The target is a KTSC domain-containing protein from Alphaproteobacteria. Its binding site combines the edge of a beta sheet, where a partner can pair backbone to backbone, with neighbouring helices and loops that offer aromatic, aliphatic and polar side chains.

Target sequence: MATLLHEYWEGDDGAEFAVVRQRNDELRPATMPNARFVFSVLADSWHQAMQLQYDELDFGTYEPVAGAEYFYSDEEAAEQQAYLKRRNVW

The starting design is a 78-residue minibinder: MSLREQIKKLEEAYGDLPVQVLVNGEAVPATEESLQEVARELGAKSVDDLFIHAKIQPGKGPYIVIQLRPKTEAELNQ

Every structure and binding effect described here is computed, and none is measured. Each design is made from, and compared with, the best one so far, called the incumbent.

The variant with Phe51 to Asn and Lys55 to Gly is predicted to bind worse. Both sit in the binder's third strand. Phe51 lies against target Asp13, Gly14 and Ala15, while Lys55 forms a salt bridge with target Glu16 and hydrogen bonds with Phe17 and Asn24. The variant has no reliable pose, and either change could be responsible.

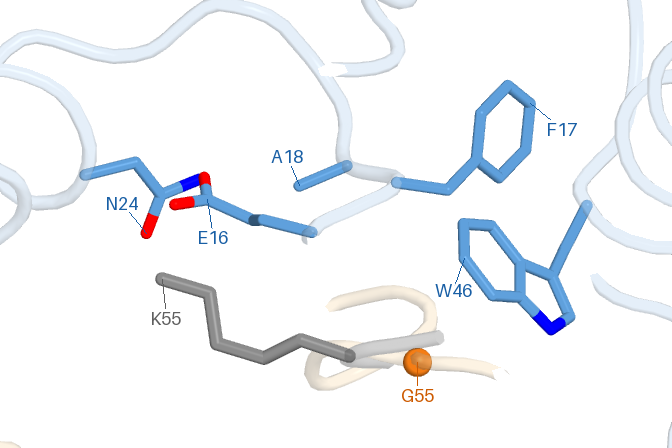
Lys55 to Gly near target Glu16, Phe17 and Asn24, with the old side chain gray, the new residue orange and the target's residues blue. Dashes in these pictures mark polar contacts in a single prediction; only those that persist from model to model count as bonds in the text.

Tyr14 to Phe appears detrimental to predicted binding. This loop tyrosine rests on target Arg23 and Leu27 and hydrogen-bonds to Asn24. Phenylalanine keeps the ring but lacks the hydroxyl, which suggests that the polar group matters, although the new pose is too uncertain to confirm it.

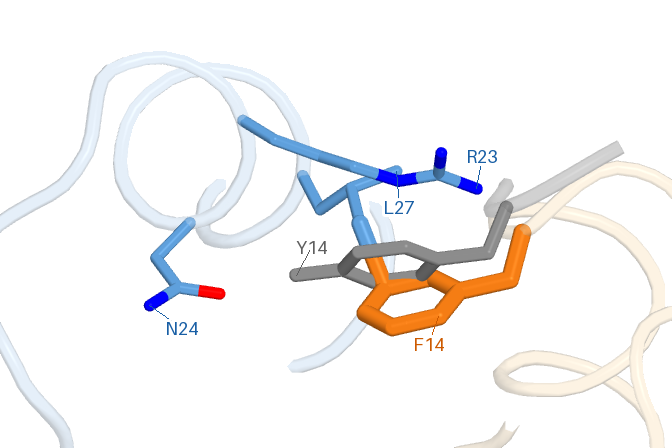
Tyr14 to Phe beside target Arg23, Asn24 and Leu27.

Next come Lys9 to Val and His53 to Tyr. Computed verdict: loss. Lys9, in the first helix, only grazes target Ala30, Thr31 and Pro33, while His53, in the third strand, lies against target Tyr54. With no trustworthy model of the new complex, the cause stays open.

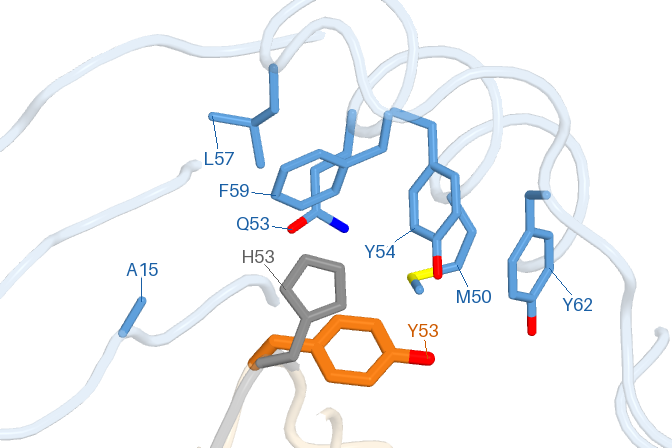
His53 to Tyr among target Gln53, Tyr54, Leu57 and Phe59.

The design carrying Met1 to His and Tyr14 to Trp is expected to bind worse. Met1 hydrogen-bonds to target Asp13 through its backbone, as histidine could also do. Tryptophan is bulkier than tyrosine and may suit the spot beside target Asn24 poorly, but the pose is unresolved and the two effects cannot be separated.

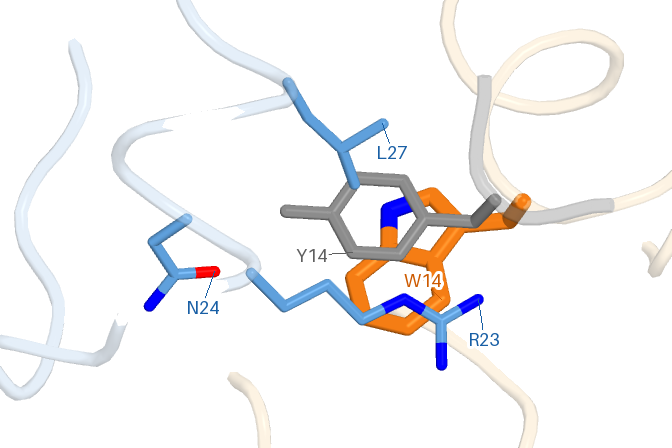
Tyr14 to Trp beside target Arg23, Asn24 and Leu27.

Tyr63 to Arg appears strongly beneficial to predicted binding and gives a new incumbent. The tyrosine, in the fourth strand, has no lasting target contact, and the arginine merely brushes target Ala66. However, the whole binder shifts. Its Ile52 and Ala54 gain backbone hydrogen bonds to target Asp13 and Ala15, and its Phe51 reaches target Glu10, while some packing on target Glu16, Met50 and Tyr54 is lost. The gain plausibly comes from fuller strand pairing.

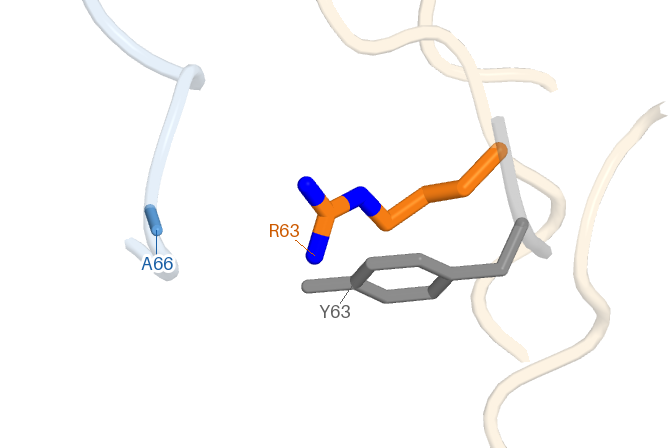
Tyr63 to Arg near target Ala66, with the old binder laid onto the new pose.

On this background, Gln67 changes to Lys. Computed verdict: a large loss. The fourth-strand glutamine hydrogen-bonds to target Tyr54. Lysine replaces its neutral amide with a charge, but no dependable pose emerges to show the consequences.

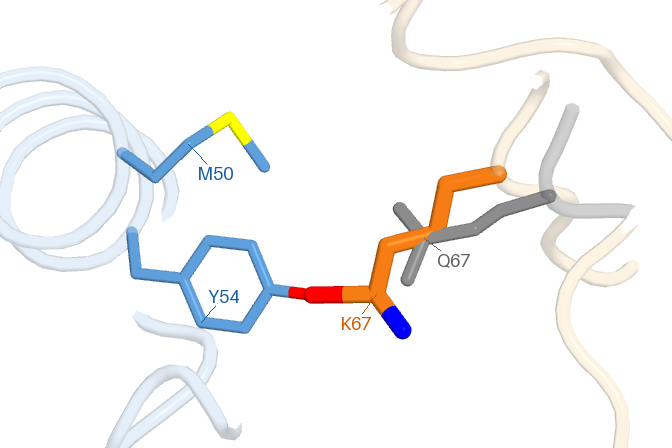
Gln67 to Lys near target Met50 and Tyr54.

The Gly59 to Glu variant is predicted to bind far worse. The loop glycine skims target Tyr70, whereas glutamate presses against target Glu76, where the like charges probably repel. The binder also moves, losing the backbone bond from its Ile52 to target Asp13 and the contact of its Phe51 with target Glu10.

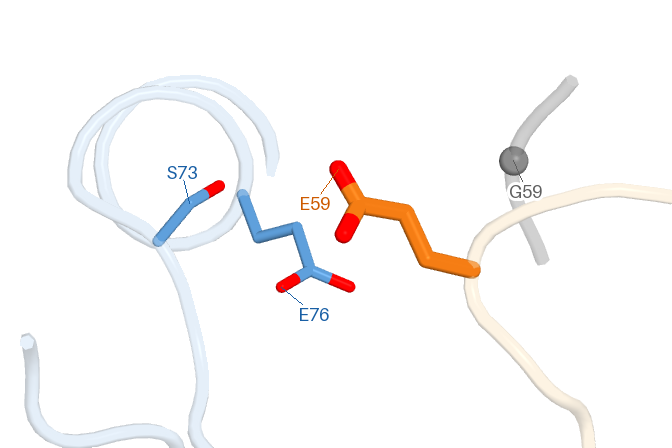
Gly59 to Glu near target Ser73 and Glu76, with the old binder laid onto the new pose.

Lys55 to Asn together with Gly61 to Glu appears beneficial to modelled binding, and both are carried forward. Like the lysine in this pose, asparagine lies against target Trp46 and Met50 and hydrogen-bonds to Gln53. Binder loop position 61 has no persistent target contact either way. The contacts neither explain the gain nor assign it to one change.

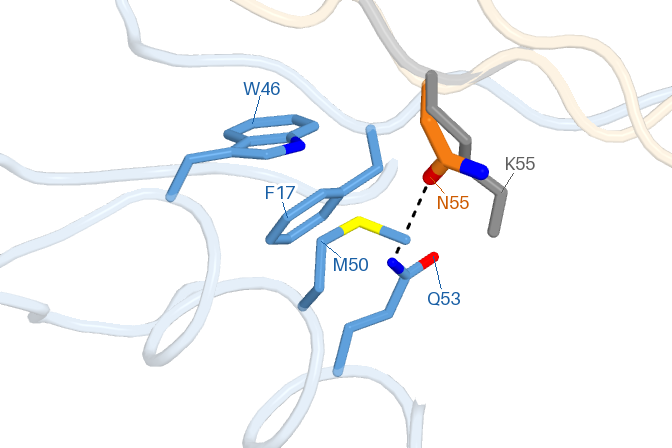
Lys55 to Asn among target Phe17, Trp46, Met50 and Gln53.

For His53 to Leu, the computed verdict is neutral, so the incumbent stays. Histidine hydrogen-bonds to target Gln53 and touches Phe59, while leucine settles against target Tyr8 and Ala15. The new nonpolar packing may offset what is given up.

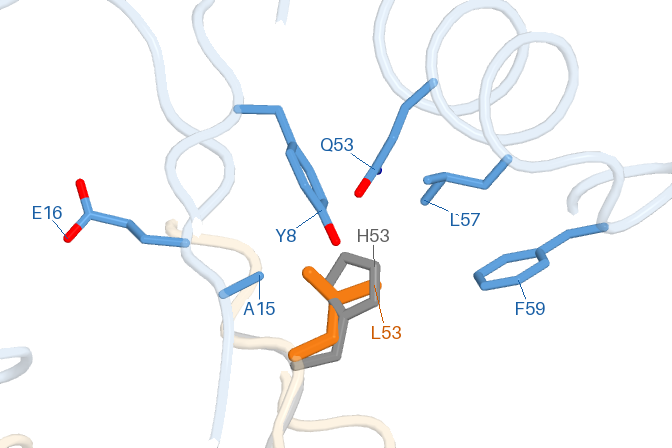
His53 to Leu among target Tyr8, Ala15, Gln53 and Phe59.

The Asp16 to Pro variant is expected to bind worse. The loop aspartate forms a salt bridge with target Arg23, and proline keeps no regular contact. Proline also restricts the backbone, so the missing charge need not be the cause.

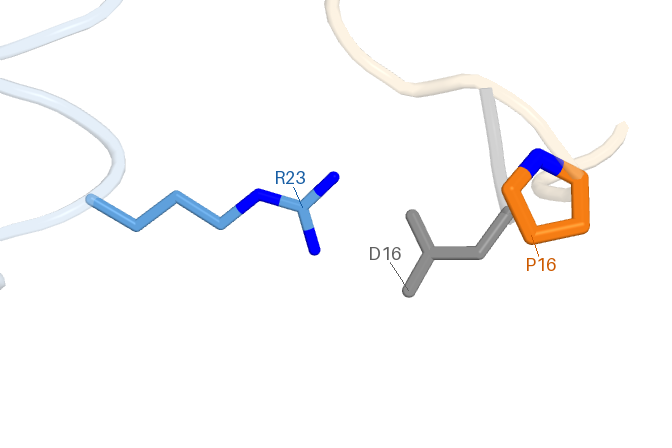
Asp16 to Pro beside target Arg23.

Phe51 to Leu appears detrimental to predicted binding. The ring spans target Glu10, Asp13, Gly14 and Ala15, whereas leucine reaches only Asp13. Binder Lys71 also stops packing against that aspartate. A flat ring may suit this turn, though reduced coverage is not necessarily what causes the loss.

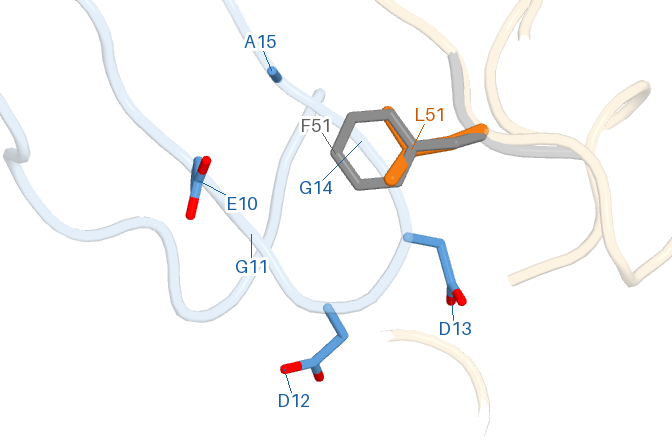
Phe51 to Leu against the target stretch from Glu10 to Ala15.

Gln67 to Lys returns, now alongside binder Asn55 and Glu61. Computed verdict: gain, and it joins the incumbent. The hydrogen bond to target Tyr54 gives way to packing against Tyr54 and Phe59, and binder Arg63 gains contact with target Val65. Aromatic rings can accommodate lysine's long chain and positive tip. Since the same change was a large loss earlier, its value evidently depends on binder position 55, 61 or both.

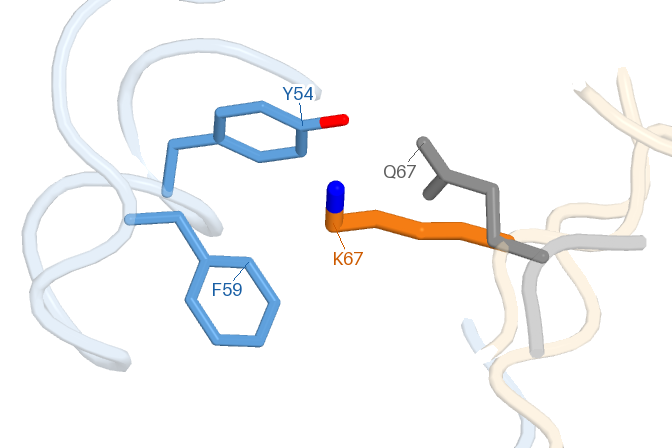
Gln67 to Lys beside target Tyr54 and Phe59.

The variant with Tyr14 to Ala and Arg63 to Phe is predicted to bind far worse. Alanine gives up the hydrogen bond to target Asn24 and the packing on Leu27 and Thr31, making only a backbone bond to Arg23. Phenylalanine still touches target Val65 but loses arginine's hydrogen bond to the Ala66 backbone. Both changes may contribute.

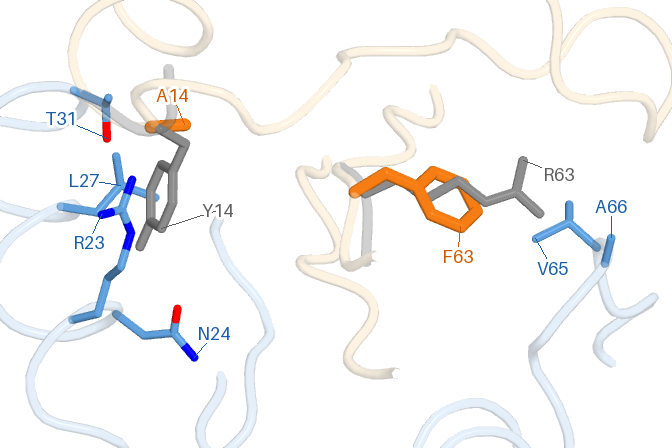
Tyr14 to Ala and Arg63 to Phe with target Asn24, Leu27, Thr31, Val65 and Ala66.

Asp16 to Glu appears inconsequential for predicted binding and is not kept. The salt bridge to target Arg23 disappears, while the backbone of binder Ala13 picks up a hydrogen bond to that arginine. The bridge thus seems replaceable, and proline's penalty may reflect its rigidity or a lack of such compensation.

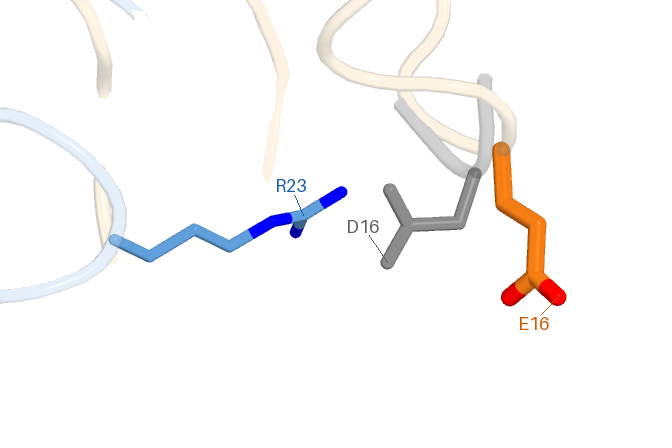
Asp16 to Glu beside target Arg23.

For Lys67 to Arg, the computed verdict is neutral, and lysine stays. Arginine keeps the packing against target Tyr54 and Phe59 and adds a hydrogen bond to Tyr54, to no evident advantage. Either long, positive side chain seems to fit.

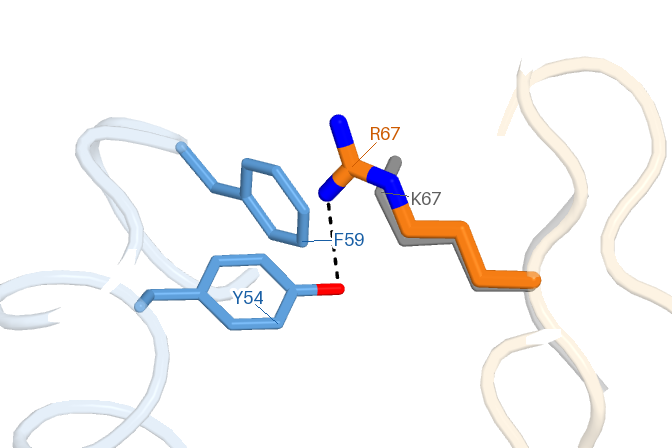
Lys67 to Arg beside target Tyr54 and Phe59.

The design with Ile52 to Asn and Ile56 to Tyr is expected to bind far worse. Both isoleucines pair with the target's backbone, Ile52 at Asp13 and Ala15, and Ile56 at Phe17, where it also touches target Glu16 and Ala18. Beta-branched side chains favor strands, so replacing them may undermine this pairing, but the variant cannot be placed reliably.

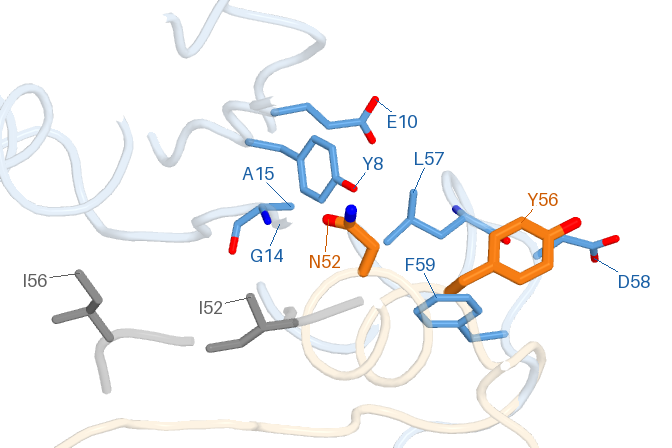
Ile52 to Asn and Ile56 to Tyr, laid onto the earlier design's pose, with target Tyr8, Glu10, Ala15 and Phe59.

Phe51 to Ser with Arg63 to Phe appears detrimental to modelled binding. Serine trades the ring's broad packing for a hydrogen bond to the backbone of target Asp13, and position 63 again loses its bond to target Ala66. Binder Ile52 also loses its pairing with target Asp13. Neither change can be blamed alone.

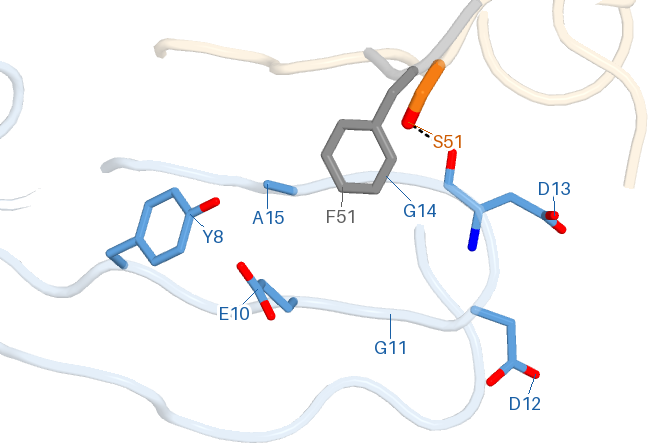
Phe51 to Ser near target Tyr8 and the stretch from Glu10 to Ala15.

Next is Phe51 to Val. Computed verdict: neutral, leaving the incumbent in place. Valine makes only glancing contact with target Asp13 and Gly14, while binder His53 gains packing on target Ala15, as it does in the Leu51 design. The ring is therefore not essential, and the contacts do not explain why valine fares better than leucine.

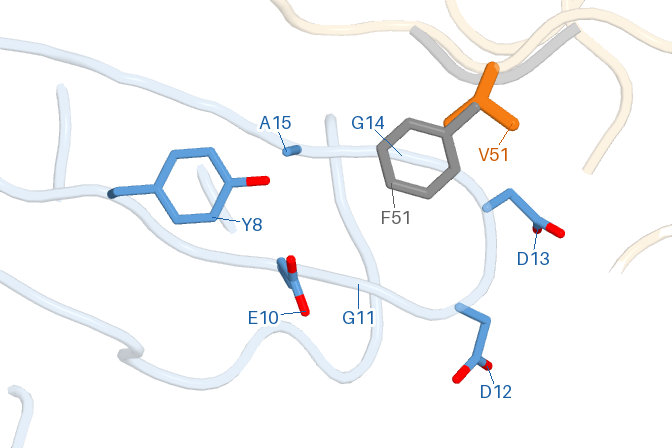
Phe51 to Val near target Tyr8 and the stretch from Glu10 to Ala15.

The Gly59 to Phe variant is predicted to bind about as well and is not kept. Where glycine hardly reaches target Tyr70, the ring lies against target Leu4, Arg21, Tyr70, Tyr72 and Glu76. Meanwhile binder Asn55, Ile56 and Arg63 lose packing on target Trp46, Glu16 and Val65, respectively, which may cancel the benefit.

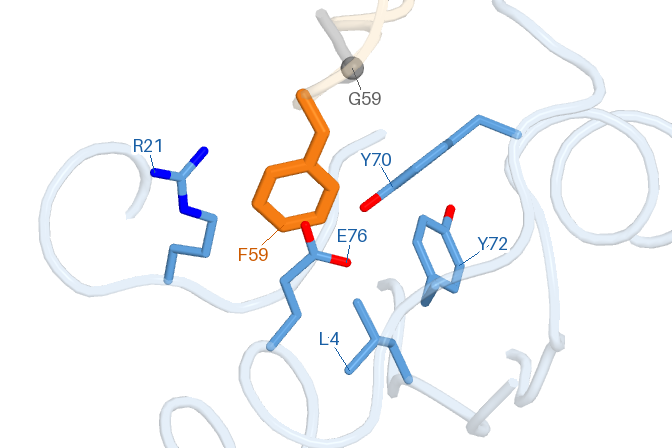
Gly59 to Phe among target Leu4, Arg21, Tyr70, Tyr72 and Glu76.

The best design overall carries Lys55 to Asn, Gly61 to Glu, Tyr63 to Arg and Gln67 to Lys. It is predicted to bind far better than the start, with a confidently modelled interface.

Final sequence: MSLREQIKKLEEAYGDLPVQVLVNGEAVPATEESLQEVARELGAKSVDDLFIHANIQPGKEPRIVIKLRPKTEAELNQ

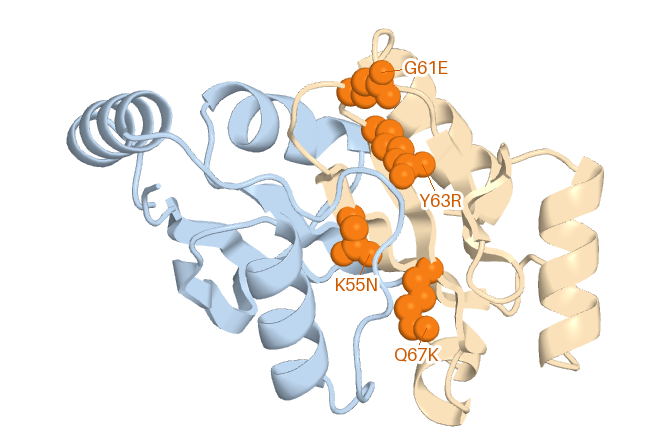
The final complex, with the target pale blue, the binder pale orange and the side chains that differ from the start as orange spheres.

Against this target, the predictions favor a binder strand whose positions 52, 54 and 56 pair with the backbone of target Asp13, Ala15 and Phe17, with isoleucines kept at 52 and 56. They favor tyrosine at binder position 14, bonding to target Asn24 and covering Leu27 and Thr31, and arginine at 63 beside target Val65 and Ala66. Once binder Asn55 and Glu61 are present, lysine or arginine at 67 suits target Tyr54 and Phe59.

The binder has latitude at 51 (phenylalanine or valine), 53 (histidine or leucine), 16 (aspartate or glutamate) and 59 (glycine or phenylalanine). The predictions argue against leucine at 51, proline at 16, removing the hydroxyl at 14 and, especially, a negative charge at 59 next to target Glu76.